# Nanobody contacts on an acidic face of a YcfA family protein

A binder at this site has to cover a surface rich in carboxylates, interrupted by arginines and a few uncharged loop residues. Charged groups are costly to take out of water unless they find partners, and there is little nonpolar surface to offset that cost. The target is a YcfA family protein from candidate-phyla bacteria, possibly a single domain of it, and the binder is a 121-residue nanobody. All structures and binding effects here are computed, not measured.

Target sequence: MKLPPSAKNITARRLISALKRDGFHLTTGRRGVLLFRHPDGRKVEVHFHHSGQTFPPKTLKAMIEDAAWTIEDLKRLKLIP

Starting nanobody: QVQLQESGGGLVQAGGSLRLSCAASGRTDSLIVMGWFRQAPGTEREFVAAILLSRGKTYYADSVKGRFTISIDKAKNTVYLQMNSLKPEDTAVYYCAASTRGISEEQYDYWGQGTQVTVSS

Predicted structure:
């Protein structure tokens, strides 16, 4: 999937909030590493140093793919306009 | 727009196996996910397994992981659920479902009629 330019502005805070809204729950967390799981078996690891940081493009794409989010999902979750 | 037809349900003894099939027809080119849900009497419908049609990545509920395998025959637009090591608690009506929007349960807009699976002890 090719991410739109607006995706570069997704912060750790916004990503974590979106995962929770999409039904993921935190199963473990330590020192800037959170593992989110969904009842349907999806898993997303979020690695961050602070909640306001953004992510390198490859890292962001990997998390979006692990969440199985489409562009429509990113819009629905208010991660992109 | 999309029709889903399940088959393969039946009665089986605990420890046995069944293979469910779900044939999709109609406007299938926009489907991105197909999956299986199940519902036993008096319970909420629960997710079982799903497959992303573009790359074949699979997802399983913890309760079936290691015992069930979802697969697809893209030429036939047919998804399969191979169910091994069946337990009485797997008894339910199994529904095929499909989505054009994503993998979240509320995004599955197309549903089959269901096929009964009964596992006797």
């Amino acid at each position: 999937m090719k991410l739109p330019p607006s995706a570069k502005n997704i912060t750790a805070r916004r990503l974590i909030s979106a995962l929770k809204r999409d039904g993921f729950h935190l199963t473990t967390g330590r020192r800037g590493v959170l593992l989110f799981r969904h009842p349907d078996g999806r898993k997303v690891e979020v690695h961050f140093h602070h909640s306001g940081q953004t992510f390198p493009p490859k890292t962001l794409k990997a998390m979006i793919e692990d969440a199985a989010w489409t562009i429509e999902d990113l819009k629905r979750l208010k991660l992109i306009p | 727009q999309v029709q889903l037809q399940e088959s393969g349900g039946g009665l089986v003894q605990a420890g046995g196996s069944l293979r469910l099939s779900c044939a999709a027809s109609g406007r299938t080119d926009s489907l991105i996910v197909m999956g299986w849900f199940r519902q036993a009497p008096g319970t909420e419908r629960e997710f079982v397994a799903a497959i992303l049609l573009s790359r074949g990545k699979t997802y399983y509920a913890d309760s079936v992981k290691g015992r069930f395998t979802i697969s697809i025959d893209k030429a036939k637009n047919t998804v399969y659920l191979q169910m091994n090591s069946l337990k009485p608690e797997d008894t339910a009506v199994y529904y095929c479902a499909a989505s054009t929007r994503g993998i979240s349960e509320e995004q599955y807009d197309y549903w089959g009629q269901g096929t009964q699976v009964t596992v006797s002890s």

Numbering runs sequentially along each chain, with no antibody scheme. The target presents Asp22, Glu65, Asp66, Glu72, Asp73 and Arg76 on helices, Gly41 and Arg42 on a strand, and Pro39, Asp40, Ala68 and Thr70 on loops.

At the start, the binder's Tyr59 (CDR2) and Ile103 (CDR3) lie against the target's Arg42. Also in CDR3, Arg101 rests on the target's Glu72, while Ser104 and Gln107 hydrogen-bond to its Asp22 and Asp73, respectively. In the framework, Phe47 covers the target's Asp40 and Asp62 pairs with its Arg37. The binder's Lys65 and Glu106 sit near like charges, the target's Arg37 and Asp22.

Each mutant is built on the incumbent, the best design so far, and compared with it. Mutations always refer to the binder.

## CDR1 and CDR2 facing the target's Thr70 and Arg42

I32E, in CDR1, is predicted to weaken binding. The original isoleucine only grazes the target's Thr70, and with glutamate the nanobody cannot be placed with confidence. An extra negative charge near the target's Glu72 and Asp73 is a plausible cause. Ile32 stays.

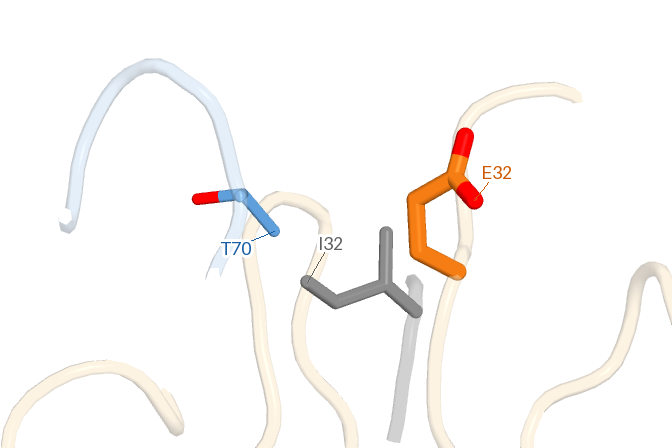
I32E beside the target's Thr70, with the old side chain gray, the new one orange and target residues blue. Dashes in these pictures mark polar contacts in a single prediction; the text goes by what most predictions agree on, which may be fewer bonds.

Y59S/R101K also ranks lower, and is dropped. Serine removes the ring that lies against the target's Arg42, while lysine keeps the charge near its Glu72 but lacks arginine's flat guanidinium group. No reliable pose emerges, and either mutation could be responsible.

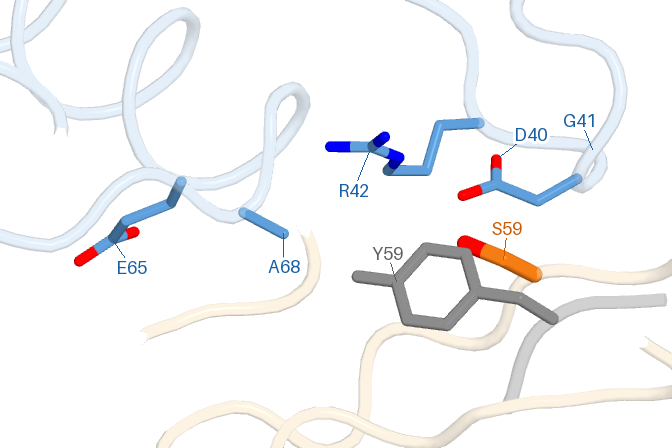
Y59S with the target's Asp40, Gly41, Arg42, Glu65 and Ala68.

G56E/Y59F, both in CDR2, comes out ahead in the prediction and becomes the incumbent. Position 56 has no consistent target contact as glycine or glutamate, and Phe59 lies against the target's Arg42 as tyrosine did. The hydroxyl therefore seems dispensable, but the contacts do not explain the gain or assign it to either mutation.

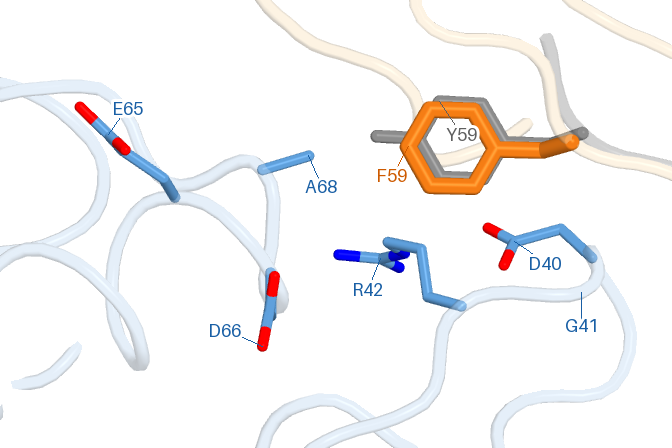
Y59F among the target's Asp40, Gly41, Arg42, Glu65, Asp66 and Ala68.

With L52D/F59R, the modelled interaction gets much weaker, so the incumbent stands. Aspartate replaces a CDR2 leucine that brushes the target's Ala68, and arginine puts a positive charge where the ring met its Arg42. Both trade nonpolar contact for charge, which may be why the binding mode becomes uncertain.

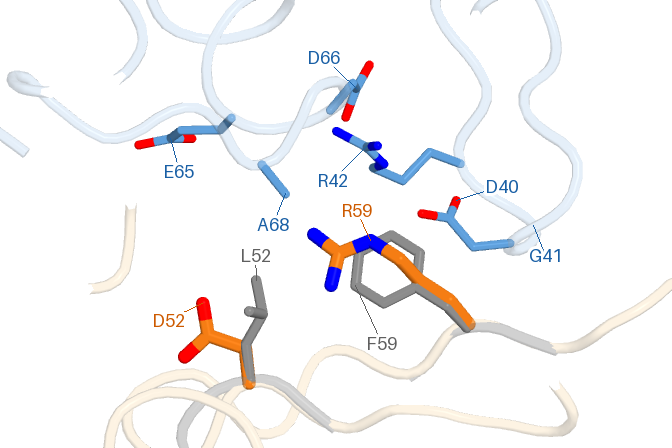
L52D/F59R laid onto the earlier pose, near the target's Arg42, Asp66 and Ala68.

F59N/R101I falls far behind in the prediction and is discarded. Asparagine offers the target's Arg42 a small polar amide in place of a ring. Isoleucine brings a branched side chain to position 101, where the incumbent's arginine only skims the target's Thr70 and Asp73. Without a dependable pose, the two effects cannot be separated.

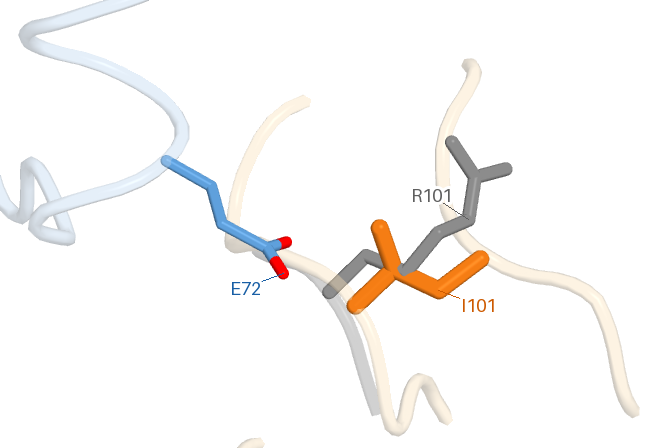
R101I laid onto the earlier pose, next to the target's Glu72.

I32F/F59L is expected to be a stronger binder, and both mutations carry forward. Phe32 packs against the target's Thr70, which isoleucine hardly reached, and Leu59 maintains the contact with its Arg42. The binder's Arg101 also gains a salt bridge to the target's Glu72, and Ile103 settles onto its Ala68. Fuller coverage of Thr70 is an attractive explanation, although neither mutation is tested alone. Position 59 evidently can pack without being aromatic.

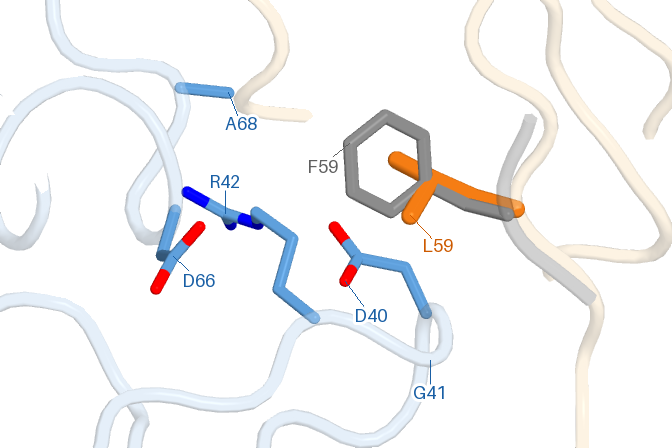
F59L with the target's Asp40, Gly41, Arg42, Asp66 and Ala68.

## CDR3 and its neighbouring loops

F32S/S104Y ranks much lower and is not kept. Serine gives up the ring on the target's Thr70, while tyrosine adds bulk where Ser104 lightly touches its Asp22 and Arg76. The complex has no well-defined arrangement, which could reflect lost packing, crowding or both.

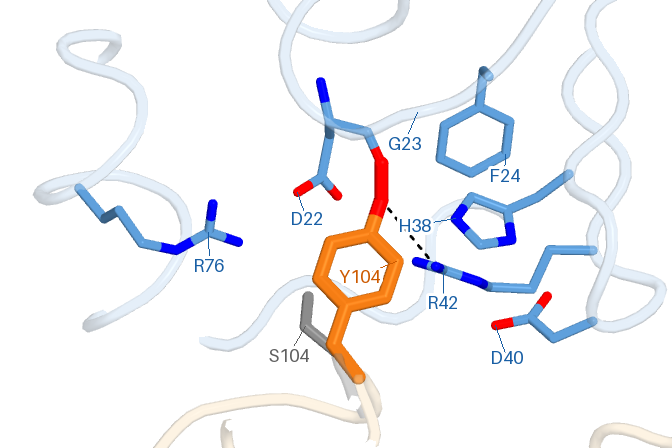
S104Y among the target's Asp22, Phe24, His38, Arg42 and Arg76.

R55S/L59F/R101S is predicted to strengthen binding, making it the new incumbent. Ser55, in CDR2, gives up arginine's hydrogen bond to the backbone of the target's Glu65, and the restored Phe59 still lies on its Arg42. Ser101 loses the packing and salt bridge with the target's Glu72 but keeps a backbone hydrogen bond to its Thr70. The binder's Ile103 leaves the target's Ala68, while Lys57 gains a salt bridge to its Asp66.

No single mutation can take the credit. Still, the design advances despite losing two arginines, so an acidic site does not automatically reward more positive charge.

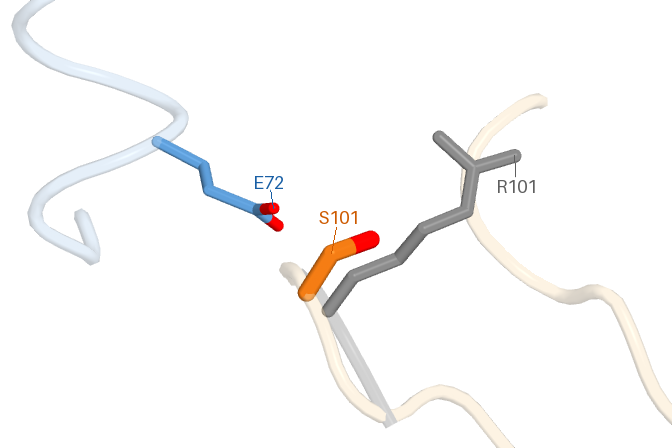
R101S beside the target's Glu72.

L52H/S101G/G102D is expected to be a far weaker binder and is set aside. Histidine puts a polar ring by the target's Ala68, and glycine may loosen the backbone that bonds to its Thr70. Aspartate adds negative charge where Gly102 just reaches the target's Thr70 and Asp73. Any of these could account for the lack of a credible pose.

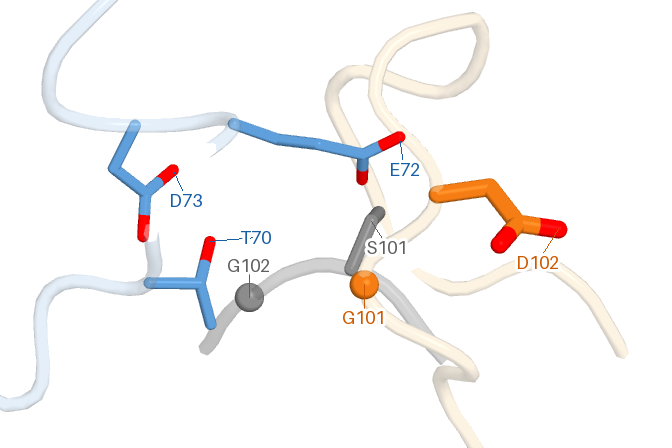
S101G/G102D laid onto the earlier pose, with the target's Thr70, Glu72 and Asp73.

## CDR3 along the target's helices

For S101Y/S104D, the modelled interaction is again much weaker, leaving the incumbent in place. Tyrosine adds a large ring at the backbone contact with the target's Thr70. Aspartate replaces a serine loosely touching the target's Asp22, Arg42 and Arg76, where it could be repelled by Asp22 despite the arginines. The pose is too uncertain to tell.

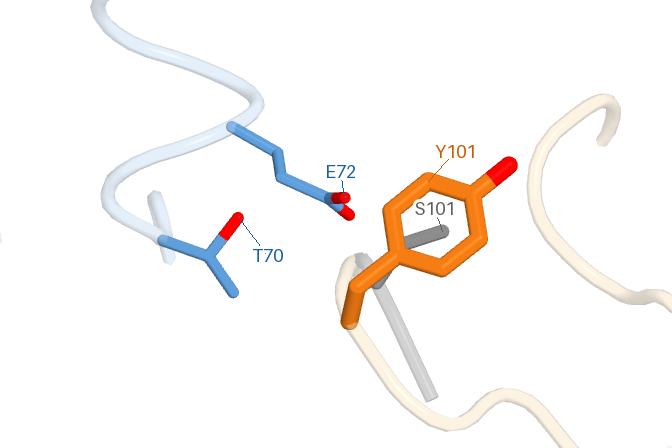
S101Y laid onto the earlier pose, near the target's Thr70 and Glu72.

S104Q alone is predicted to weaken binding sharply and is rejected. Glutamine can hydrogen-bond as serine can, yet the nanobody no longer docks convincingly. Space between the target's Asp22, Arg42 and Arg76 may be limited, which would also fit the tyrosine and aspartate mutants.

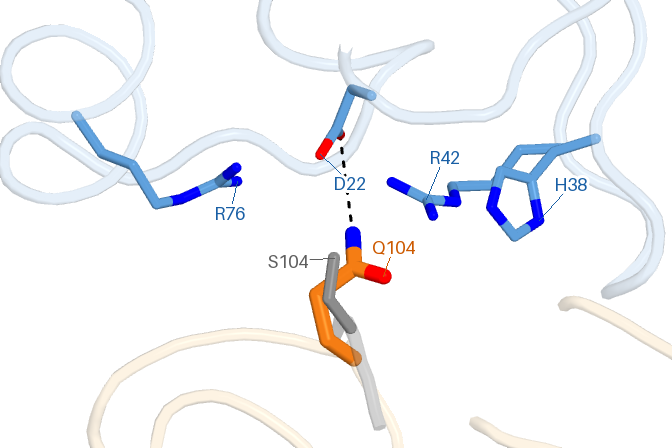
S104Q with the target's Asp22, His38, Arg42 and Arg76.

G102L comes out far behind in the prediction, so glycine stays. Gly102 makes only slight contact with the target's Thr70 and Asp73, but leucine leaves no trustworthy pose. The loop may pass too close for a side chain, or need a backbone conformation that glycine adopts most easily.

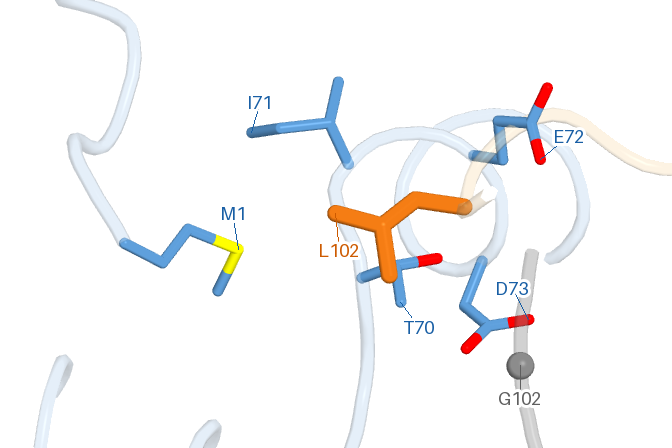
G102L laid onto the earlier pose, by the target's Thr70, Ile71, Glu72 and Asp73.

T100S ranks higher and takes over as the incumbent. Neither threonine nor serine makes a lasting target contact from this CDR3 position, but the binder's Ser104 regains the hydrogen bond to the target's Asp22 that it had at the start. The effect is probably indirect: removing a methyl group may let the loop settle differently.

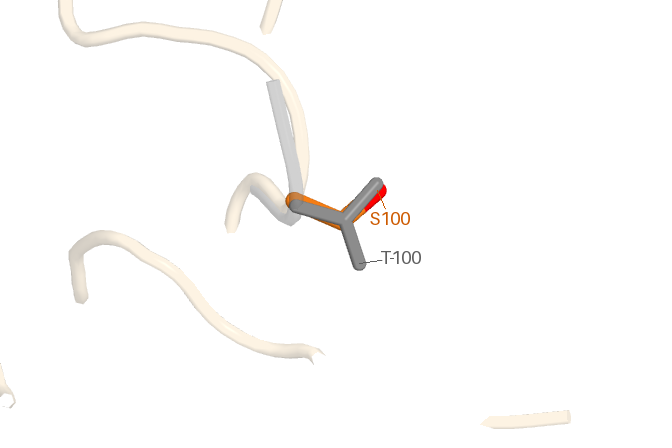
T100S, with no target residue close enough to be drawn.

## The CDR3 tip and its flanks

L52I/K57R/S104Y is expected to bind far more weakly and is not adopted. Isoleucine shifts the branch point near the target's Ala68, arginine replaces the lysine paired with its Asp66, and tyrosine replaces the serine bonded to its Asp22. No pose is well supported. Earlier results at 104 cast suspicion on tyrosine, without clearing the two conservative mutations.

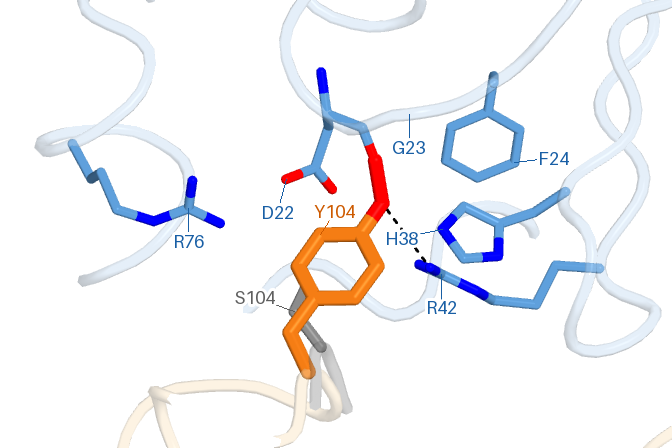
S104Y near the target's Asp22, Phe24, His38, Arg42 and Arg76.

With S101N/G102F, predicted binding weakens greatly, and the incumbent is retained. Asparagine changes the residue whose backbone bonds to the target's Thr70, and phenylalanine adds a ring where glycine skims Thr70 and Asp73. The unresolved pose echoes G102L, although asparagine may contribute.

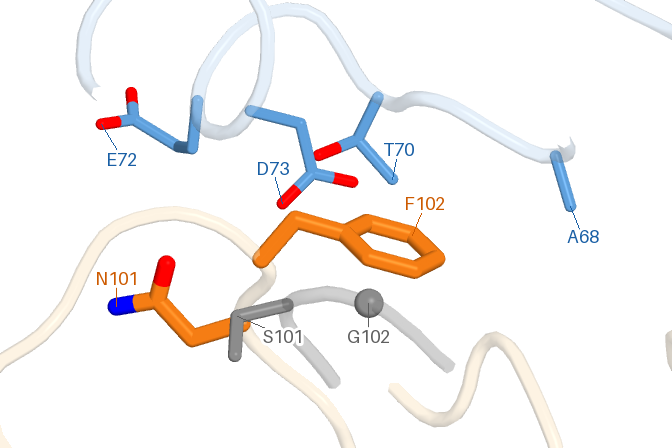
S101N/G102F laid onto the earlier pose, with the target's Ala68, Thr70, Glu72 and Asp73.

G102I/I103P ranks far lower and goes no further. It replaces the flexible glycine with a branched residue, and the isoleucine lying on the target's Arg42 with proline. Both restrict the backbone, so a distorted CDR3 is a reasonable guess for why no clear pose appears.

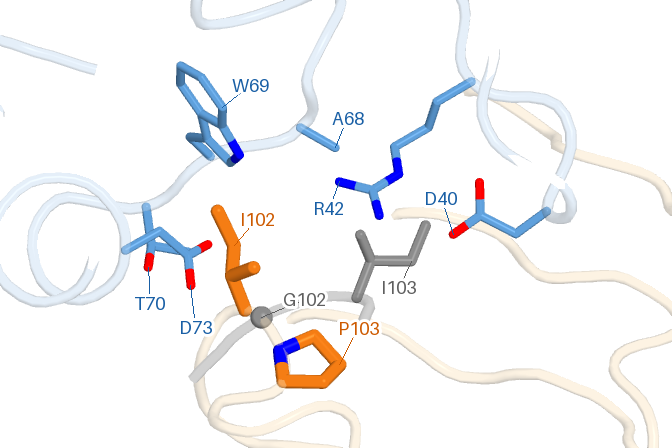
G102I/I103P laid onto the earlier pose, near the target's Arg42, Ala68, Thr70 and Asp73.

F59L/S101Q lands far behind in the prediction and is left out. Here the nanobody adopts a different pose: Leu59 lies on the target's Ala68 instead of its Arg42, and Gln101 merely grazes its Lys43, without the backbone bond to Thr70. Leucine was accommodated earlier, which points toward glutamine, but that was in a different sequence background.

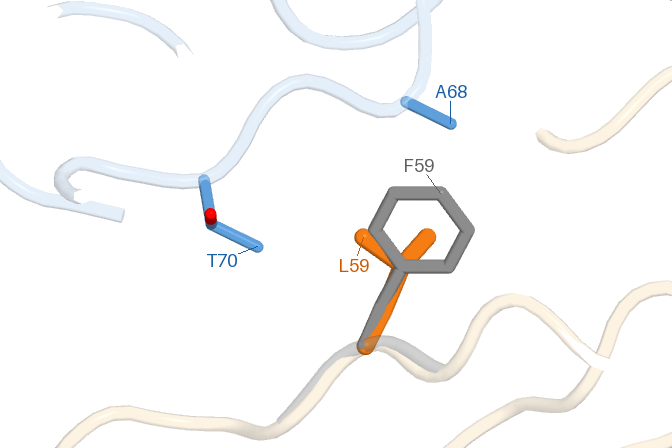
F59L with the old binder laid onto the new pose, beside the target's Ala68 and Thr70.

F32L/I103F is predicted to weaken binding greatly, so the incumbent holds. Leucine replaces the ring on the target's Thr70, and phenylalanine replaces the isoleucine on its Arg42. Both positions stay hydrophobic, yet no secure pose results, suggesting that shape matters at one or both.

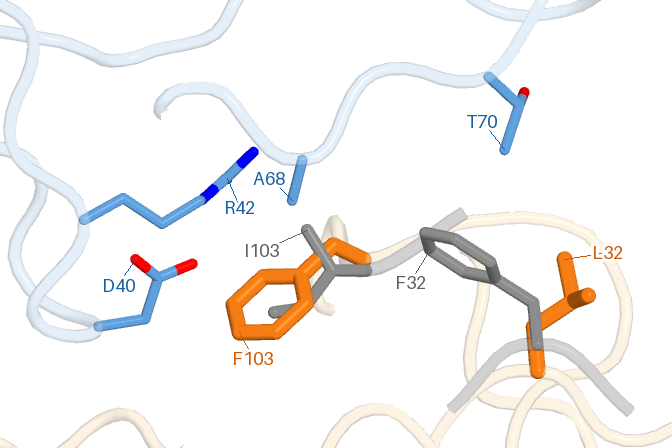
F32L/I103F with the target's Asp40, Arg42, Ala68 and Thr70.

## The assembled interface

The best design carries I32F/R55S/G56E/Y59F/T100S/R101S. It is expected to be a far stronger binder than the starting nanobody, and its interface is predicted with confidence.

Final nanobody: QVQLQESGGGLVQAGGSLRLSCAASGRTDSLFVMGWFRQAPGTEREFVAAILLSSEKTFYADSVKGRFTISIDKAKNTVYLQMNSLKPEDTAVYYCAASSSGISEEQYDYWGQGTQVTVSS

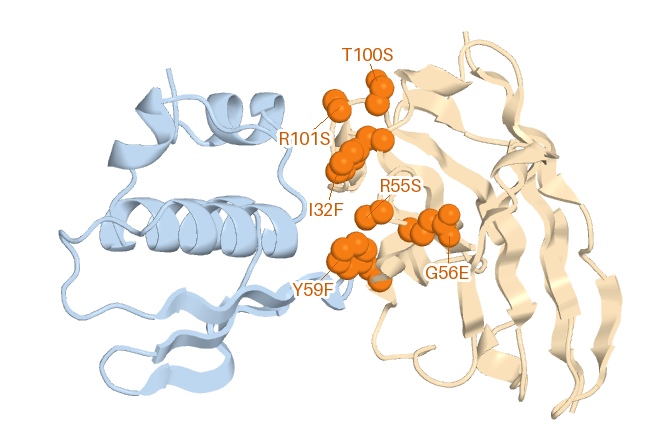
The whole final complex, with the target pale blue, the binder pale orange and side chains that differ from the start as orange spheres.

The predictions favor hydrophobic packing supported by short polar contacts. The binder's Phe32 covers the target's Thr70, while Phe59 and Ile103 lie against its Arg42. Position 59 accepts tyrosine, phenylalanine or, in one background, leucine. Mutants carrying serine, asparagine or arginine there all rank lower, though each has a second mutation.

In CDR3, the predictions favor a run of small residues: serine at 100, serine at 101 with its backbone bonded to the target's Thr70, glycine at 102, and serine at 104 bonded to its Asp22. The binder's Lys57 pairs with the target's Asp66, but a salt bridge to Glu72 appears optional. The binder's Phe47 on the target's Asp40 and Gln107 on its Asp73 persist from the start and are untested by mutation.

The clearest things to avoid, each supported by a single mutation, are glutamate at 32, leucine at 102 and glutamine at 104. Every other replacement tried for Gly102 or Ser104 also appears only in mutants that rank far lower, so the predictions favor keeping both positions small and placing hydrophobic bulk at 32 and 59.